Client: My target is a DUF5329 family protein from Spartinivicinus, and its site features a loop leucine set between two threonines.

The target sequence is: MFNLVNKLLLMTTLFSLTIPTFSNSQADIANNESRAWGSEQQEEVAHLLEFVRNSACTMMRNGASHNSLEAAQHILNKYDYFKEDIQTTERFIQLAASRSTLTGKDYQVQCNNQPSVTSRDWLMTELQNFRSNQYQY

My starting minibinder, 89 residues long, is: MSEEEKEELIERIKEVREKIVIFLEEIRESTDGDGDEEFEEMLESILEEVEKIYDKVEKFEEEDEFNVEELKIYLKRLEKIYSILKLLK

A model of the two together, with the target as the first chain:
């Protein structure tokens, strides 16, 4: 449920004198990424944030319901918090929009009368839709 | 002037500490006992840090030697802890 990476991130943030080694880990991770952080990825993130904001869907986080405006703001706040660890749109979805960092529970989204889905799957589907429309030219 | 500012800062510190304690209990309850040992250790570490800050404020309140700059540092630390907890929920 709760993993070591989340614990390290939380402890280094809360206990200000702890020296994070994430810049070294960041360099190691950069060797494995196939898509560089660029304007296309930033456009995708902006689209996903507007998609959430305009969805009129409900996001469930740790058993509490949040409307689409609250959900979009929460995701944006997590994005700003994790931005140095986000180099792809997929990492944005993973770190800012998929699950509680405190509890490890997945965010759920319910739109209209549809069954709920995870926020991760919901946003990955929309990302795929966006990429299909955007790159046909 | 500075005595009134100290009293306001101490009151804010007590309020933020109380919000953090309540928040941590609500998070623990939201797992319905499904939290593992690492989760419980994390909650206890956060609470311990918050209580260390609060104990220091209480000691200085008794001694009446606390200056405004130290109180601002403690308040800012607690507010940061609380904002990060809410963000990571």
């Amino acid at each position: 449920m709760f993993n070591l990476v989340n614990k390290l991130l939380l402890m280094t943030t809360l206990f200000s004198l702890t020296i994070p080694t994430f810049s070294n880990s960041q360099a190691d991770i950069a060797n494995n990424e196939s898509r560089a952080w660029g304007s296309e990825q930033q456009e995708e993130v902006a689209h996903l944030l507007e998609f959430v904001r305009n969805s009129a869907c409900t996001m469930m986080r740790n058993g509490a319901s949040h409307n689409s405006l609250e959900a979009a703001q929460h995701i944006l706040n997590k994005y700003d918090y994790f931005k140095e660890d986000i180099q792809t749109t997929e990492r944005f979805i993973q770190l800012a929009a998929s699950r509680s960092t405190l509890t490890g529970k997945d965010y759920q989204v319910q739109c209209n009368n549809q069954p709920s889905v995870t926020s991760r799957d919901w946003l990955m589907t929309e990302l795929q839709n966006f990429r299909s429309n955007q790159y046909q030219y | 002037m500075s005595e009134e500012e100290k009293e306001e800062l101490i009151e804010r510190i007590k309020e933020v500490r109380e919000k953090i304690v309540i928040f941590l209990e609500e998070i623990r309850e939201s797992t319905d006992g499904d939290g593992d040992e690492e989760f419980e250790e994390m909650l206890e570490s956060i609470l311990e840090e918050v209580e260390k800050i609060y104990d220091k404020v209480e000691k200085f309140e008794e001694e009446d030697e606390f200056n405004v700059e130290e109180l601002k540092i403690y308040l800012k630390r607690l507010e940061k802890i609380y904002s990060i907890l809410k963000l990571l929920k």

How do they meet?

Consultant: Every structure and outcome here is a model's prediction, plausible but unconfirmed by experiment. That leucine, target L102, touches binder F23 and I27 in helix 1, and L85 and L88 in helix 3. Helix 3 also lies against target N77, K78, Y81 and F82, while helix 2 meets the target's largely hydrophobic N-terminal stretch.

Client: The first round is E41D+I84Q+K89R. What happens?

Consultant: Binder E41 forms a salt bridge with target K7, I84 rests on target L14 and Y81, and the terminal K89 hydrogen-bonds through its backbone to target N62 and S100. The variant comes out behind in the prediction. It has no reliable placement, so contacts cannot explain why, though a polar glutamine may suit that hydrophobic patch poorly.

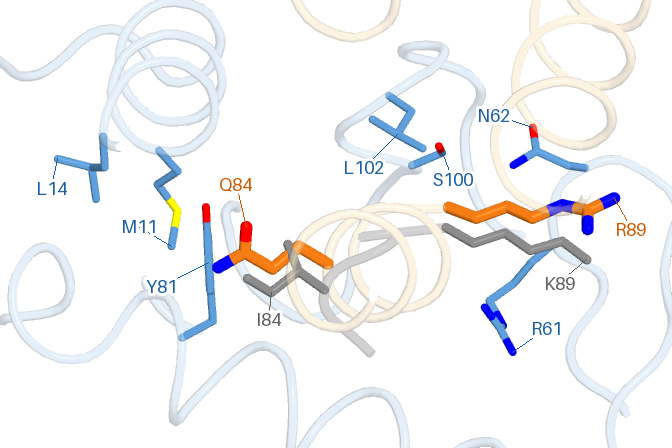
K89R and I84Q near target L14, N62, Y81 and S100, with old side chains gray, new ones orange and target residues blue. In every panel, a dashed line is a polar contact in that particular model; only those that persist from model to model count as bonds in the text.

Client: What about E49R?

Consultant: E49, in helix 2, leans on target F15. The modelled interaction is about as strong as before, so the start remains the baseline, the design each round builds on. Arginine reaches target F15 and L17, and binder F39 picks up target T103, without evident benefit.

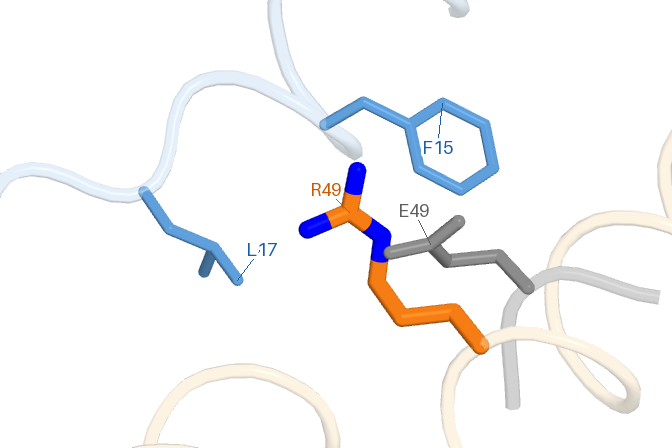
E49R beside target F15 and L17.

Client: And L87I?

Consultant: L87, near the end of helix 3, sits against target N77, K78 and Y81. The modelled interface improves, and L87I enters the baseline. Isoleucine has the same partners, so its branch nearer the backbone probably fits them better. Elsewhere, binder F39 gains contact with target L102.

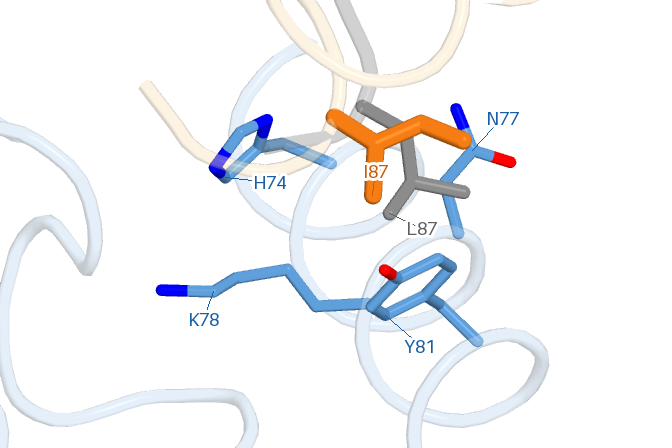
L87I among target H74, N77, K78 and Y81.

Client: What does L88H do?

Consultant: L88 nestles among target Y81, F82, T101 and L102, and its backbone hydrogen-bonds to target S100, T101 and L102. Histidine is predicted to destabilize the complex greatly. No dependable binding arrangement emerges, and a polar ring is likely a poor match for this mostly nonpolar pocket.

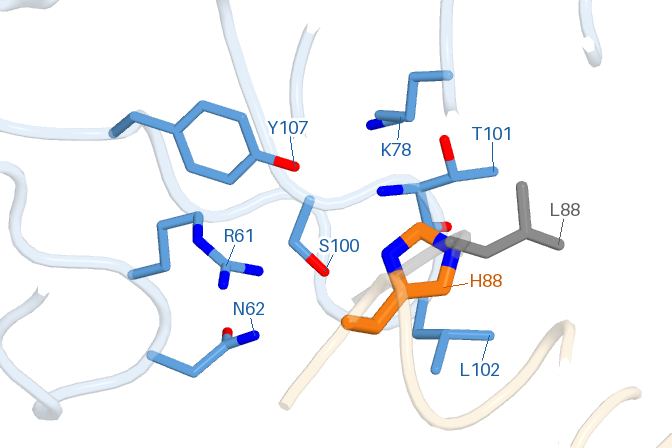
L88H laid onto the earlier design's pose, near target K78, S100, T101 and L102.

Client: How does T31G+D36N+K89A fare?

Consultant: T31 in helix 1 touches target T103, loop residue D36 has no regular partner, and K89 lies against target N62 while bonding to it and S100. The prediction is essentially unchanged, and the baseline stays. A89 adds a backbone hydrogen bond to target Y107, but G31 only grazes target K105, and binder F23 leaves L102. Gains and losses may cancel.

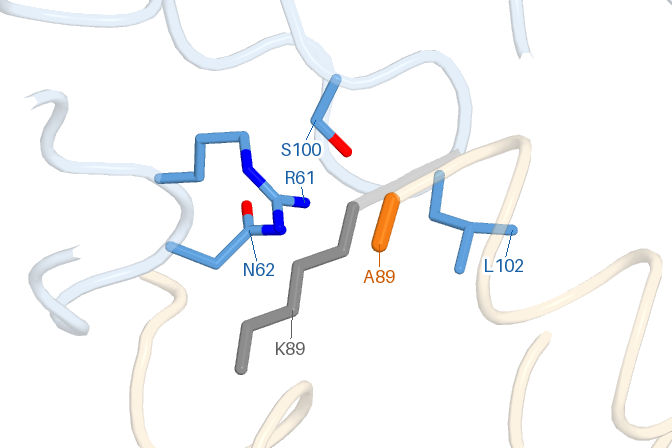
K89A near target R61, N62, S100 and L102.

Client: Next is I73Q+I84L.

Consultant: Both are in helix 3, where I73 makes no lasting contact and I84 now meets target T13 and Y81. The modelled interaction gets weaker. The binder shifts, with L84 against target L8 and Y81. The altered shape at position 84 is the likelier cause, since Q73 also stays out of contact.

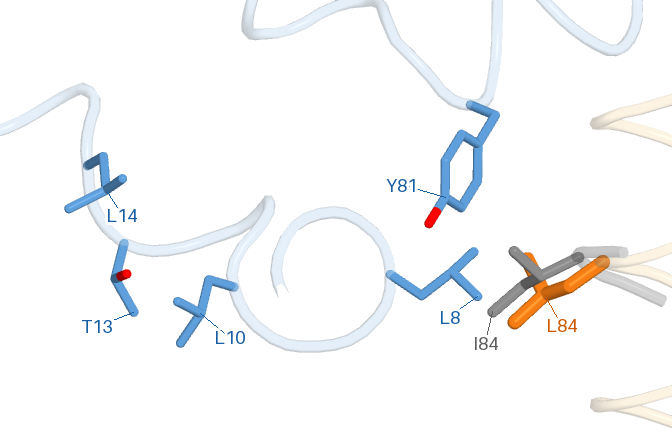
I84L with target L8, T13, L14 and Y81.

Client: What comes of S30A+E58L?

Consultant: S30 in helix 1 touches target N62 and bonds through its backbone to target K105, while E58 in helix 2 has no steady partner. The pair comes out level in the prediction and is not kept. A30 still meets N62, and the missing K105 bond has no apparent cost. L58 finds nothing to touch.

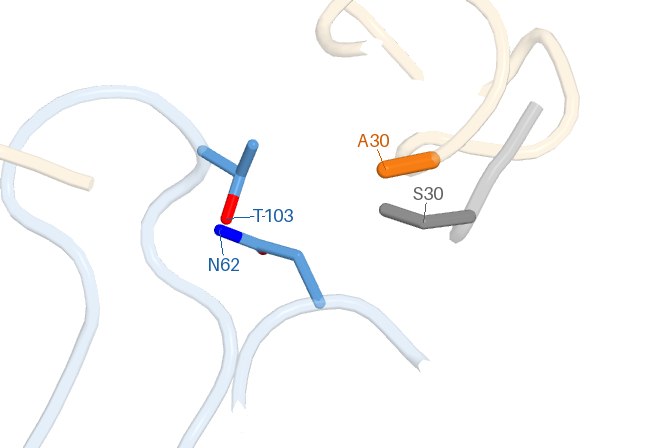
S30A beside target N62 and T103.

Client: And E38D+I87L?

Consultant: E38 in helix 2 rests on target F2, and I87 on target N77, K78 and Y81. Here the modelled interface deteriorates. The shorter D38 loses F2 and only brushes target K7, while L87 keeps the same neighbours. Undoing the favorable L87I probably accounts for at least part of the decline.

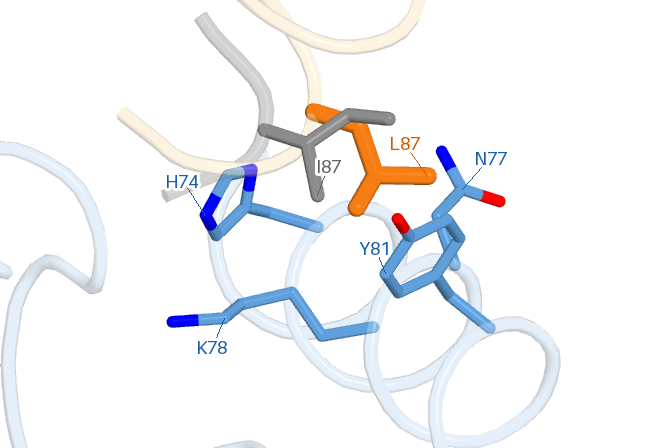
I87L among target H74, N77, K78 and Y81.

Client: What about E48K+E49F+L88G?

Consultant: In helix 2, E48 has no consistent contact and E49 now just skims target L14. L88 fills the pocket between target Y81, F82, T101 and L102. This variant falls far behind in the prediction, with no trustworthy placement. Glycine would empty the pocket and loosen the helix end, which makes it the main suspect, although the round does not isolate it.

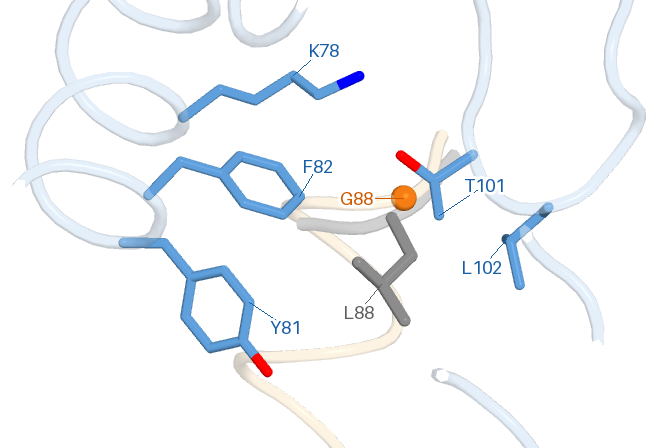
L88G facing target Y81, F82, T101 and L102.

Client: How about F39L alone?

Consultant: F39, in helix 2, covers target L102 and T103. The mutation is predicted to destabilize the complex. Leucine hardly reaches L102, and binder T31 also loses T103, suggesting that a broad ring serves this target loop better than a smaller aliphatic side chain.

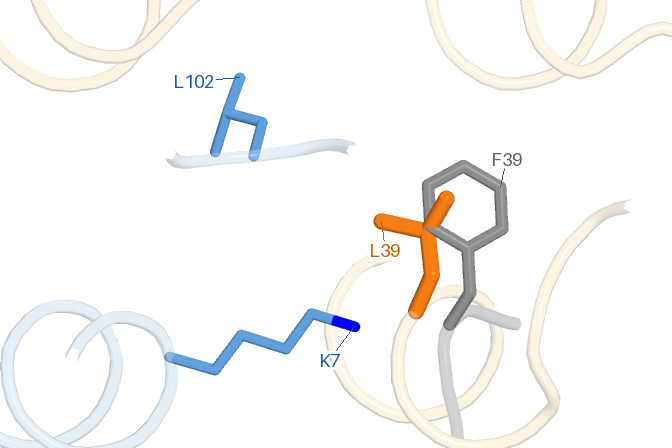
F39L near target K7 and L102, with the old binder laid onto the new pose.

Client: And E49D?

Consultant: E49 has only its glancing contact with target L14. The modelled interface holds steady, and so does the baseline. Aspartate has no regular partner, while binder M42 picks up target K7. As with arginine, position 49 seems to matter little.

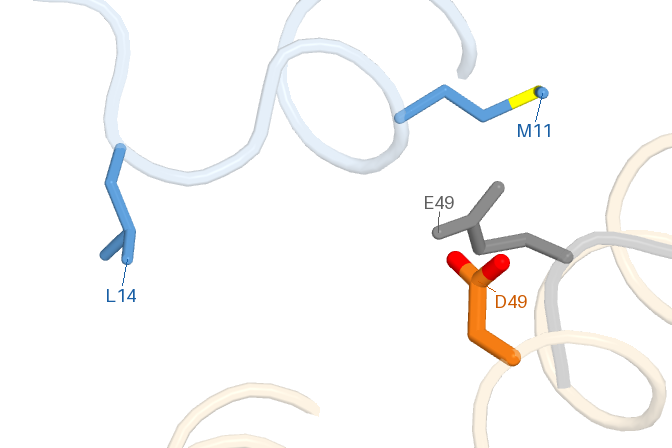
E49D near target M11 and L14.

Client: What happens with E49N+R77Q+K89A?

Consultant: E49 grazes target L14, R77 in helix 3 grazes L14 and F15, and K89 has its backbone bonds to target N62 and S100. The modelled interaction gets stronger, and all three mutations join the baseline. The binder repositions: N49 and Q77 lack steady contacts, A89 adds the bond to target Y107, binder I27 gains N62, and F23 loses L102. The new seating may favor the target's loops, but K89A also appeared in a neutral round, so no single mutation earns the credit.

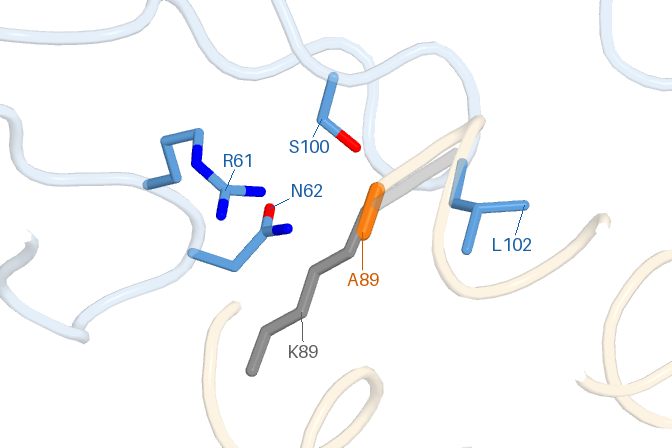
K89A with target R61, N62, S100 and L102.

Client: From there, what does D32G+S45K+I81Q do?

Consultant: D32 is in a loop, S45 in helix 2 and I81 in helix 3, and none holds a contact in this baseline. The combination comes out behind in the prediction. Q81 reaches target T12, but the binder moves and S30 loses its bond to target K105. Residues without direct contacts may still influence how the binder sits.

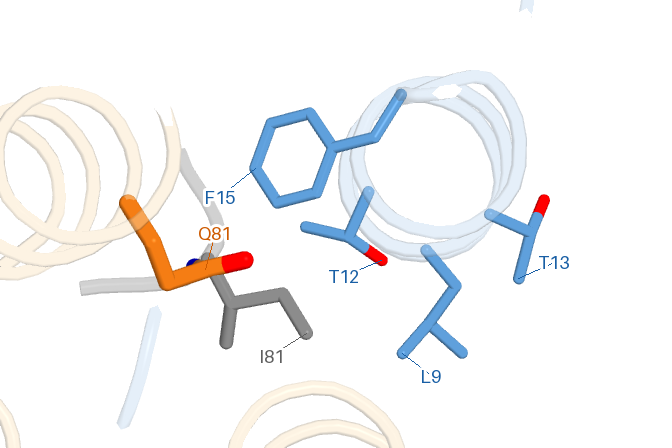
I81Q near target L9, T12, T13 and F15.

Client: And T31G+I81Q+I84L?

Consultant: T31 touches target T103, I81 has no fixed partner, and I84 spans target L9 and Y81. The modelled interface deteriorates. In the shifted complex, G31 and Q81 make no steady contact and L84 keeps only Y81. The lost packing seemingly outweighs a new hydrogen bond from binder S30 to the backbone of target N62.

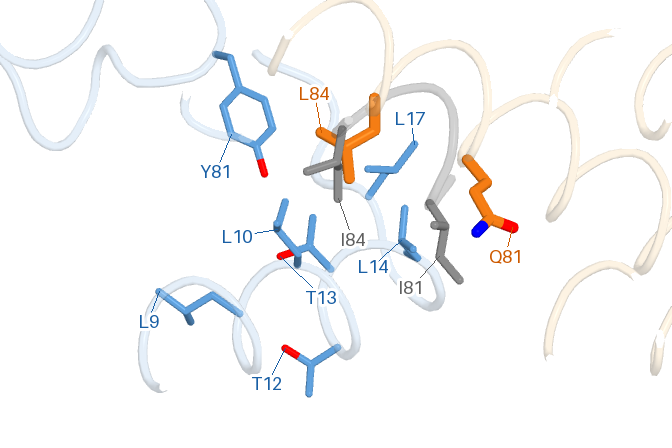
I84L and I81Q near target L9, T12, L14 and Y81.

Client: What about D36S+I87K?

Consultant: D36 brushes target F2, and I87 lies against target N77, K78 and Y81. Together the mutations are predicted to destabilize the complex. The binder shifts, S36 loses F2, and K87 keeps N77 and Y81 but not K78. Repulsion between the two lysines is a plausible contributor.

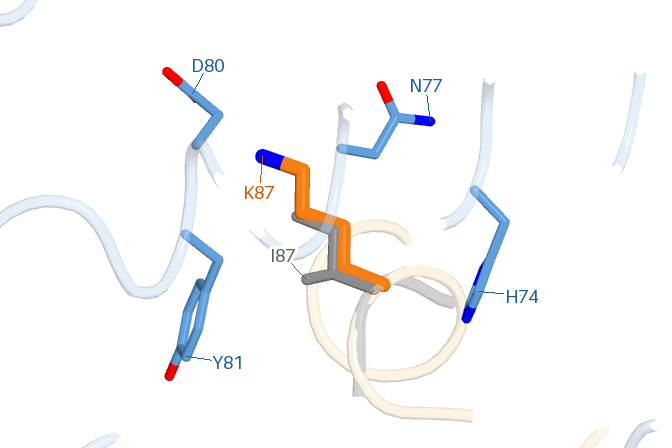
I87K near target H74, N77, D80 and Y81, with the old binder laid onto the new pose.

Client: How does K80F+I81L+I87V turn out?

Consultant: Of these helix 3 residues, only I87 has steady partners, still target N77, K78 and Y81. The modelled interaction gets much weaker. With no credible arrangement to inspect, the cause is uncertain. Valine may underfill the space at 87, or the bulky F80 may disturb the seating of the helix.

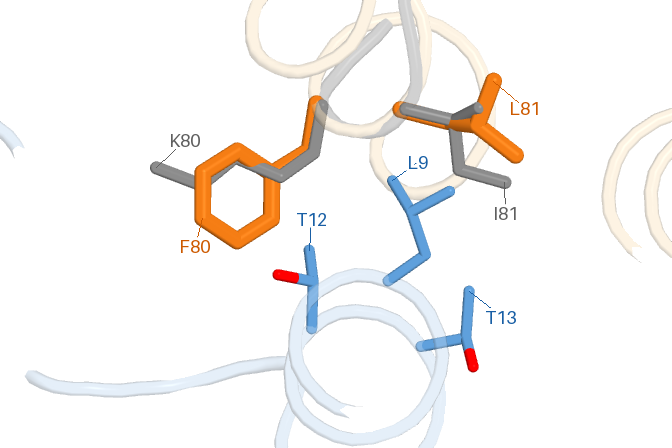
K80F and I81L laid onto the earlier design's pose, beside target L9, T12 and T13.

Client: And A89P?

Consultant: The backbone of A89 hydrogen-bonds to target N62, S100 and Y107. With proline, the modelled interface deteriorates sharply, and the binder finds no convincing position. Proline lacks an amide hydrogen and constrains the preceding residue, so it probably disrupts the backbone geometry that both 88 and 89 use to grip the target.

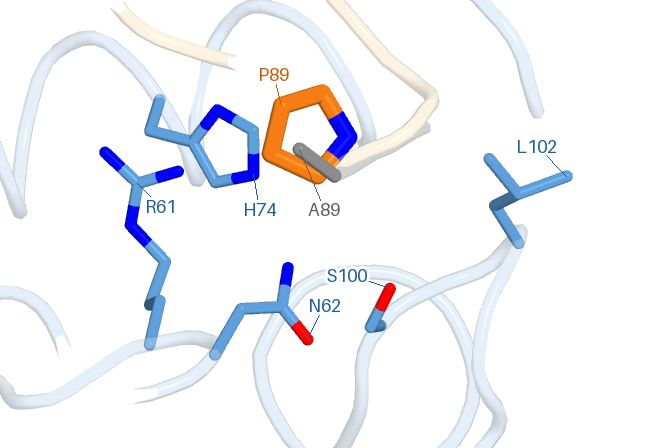
A89P near target R61, N62, S100 and L102.

Client: What does S30G+F39H give?

Consultant: S30 touches target N62 and bonds to K105, while F39 now rests on target F2 and T103. The pair comes out ahead in the prediction and is carried into the baseline. H39 lies along target L102, T103 and G104 and hydrogen-bonds to the G104 backbone. G30 only skims target N62 and G63, and binder I27 loses L102. A ring that can also hydrogen-bond plausibly suits this loop, though its effect cannot be separated from that of S30G.

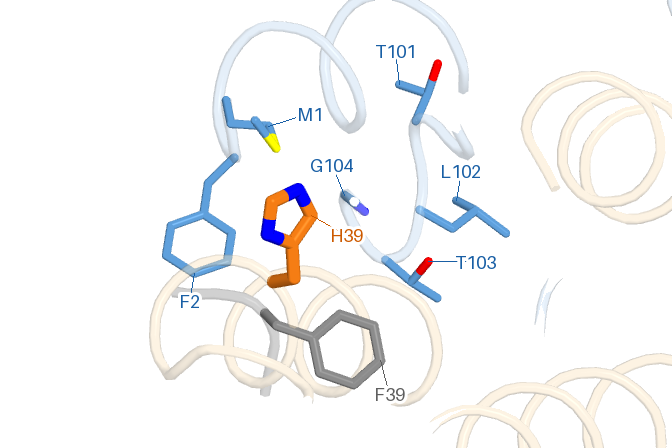
F39H with target F2, L102, T103 and G104.

Client: What about I73Q by itself?

Consultant: I73 still has no regular target partner. The prediction scarcely moves, and the baseline stands. Q73 makes no steady contact either, which supports I84L as the cause of their earlier joint decline, albeit on a different baseline.

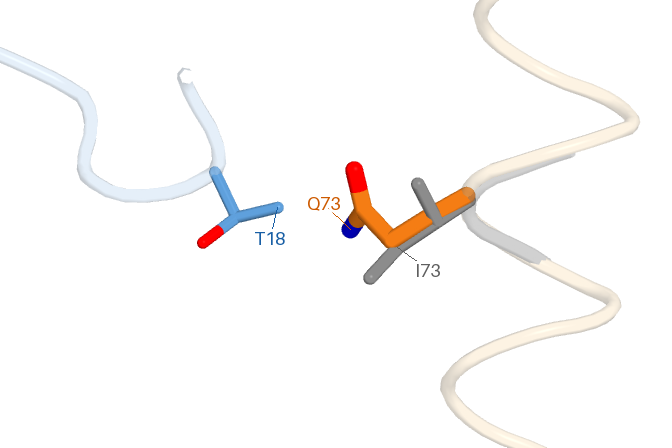
I73Q near target T18, with the old binder laid onto the new pose.

Client: Which design is best overall?

Consultant: The one carrying S30G+F39H+E49N+R77Q+L87I+K89A. It comes out far ahead of the start in the prediction, with a confidently modelled interface.

Its sequence is: MSEEEKEELIERIKEVREKIVIFLEEIREGTDGDGDEEHEEMLESILENVEKIYDKVEKFEEEDEFNVEELKIYLKQLEKIYSILKILA

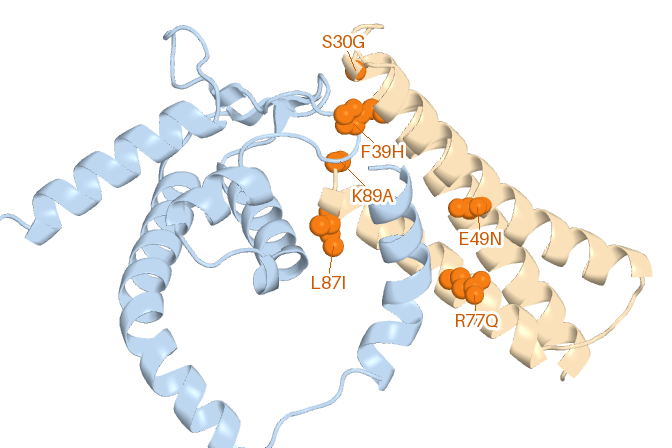
The whole final complex, with the target pale blue, the binder pale orange and side chains that differ from the start as orange spheres.

Client: So what does this target want from a binder?

Consultant: The predictions favor a hydrophobic anchor at the end of helix 3. That means leucine at binder position 88 for the pocket of target Y81, F82, T101 and L102, isoleucine at 87 against target N77, K78 and Y81, and probably isoleucine at 84 against target L9, T12 and Y81. The terminal backbone should be free to hydrogen-bond, from 88 to target T101 and L102, and from 89, where alanine serves, to target N62, S100 and Y107.

They also favor surrounding target L102 with binder M42, L43, L85 and a ring at 39, where histidine, seen only alongside G30, adds a bond to target G104. Binder positions 49 and 73 appear tolerant. The things to avoid are histidine at 88, proline at 89 and leucine at 39, and, on the less direct evidence of combined mutations, glycine at 88, lysine or valine at 87, and leucine or glutamine at 84.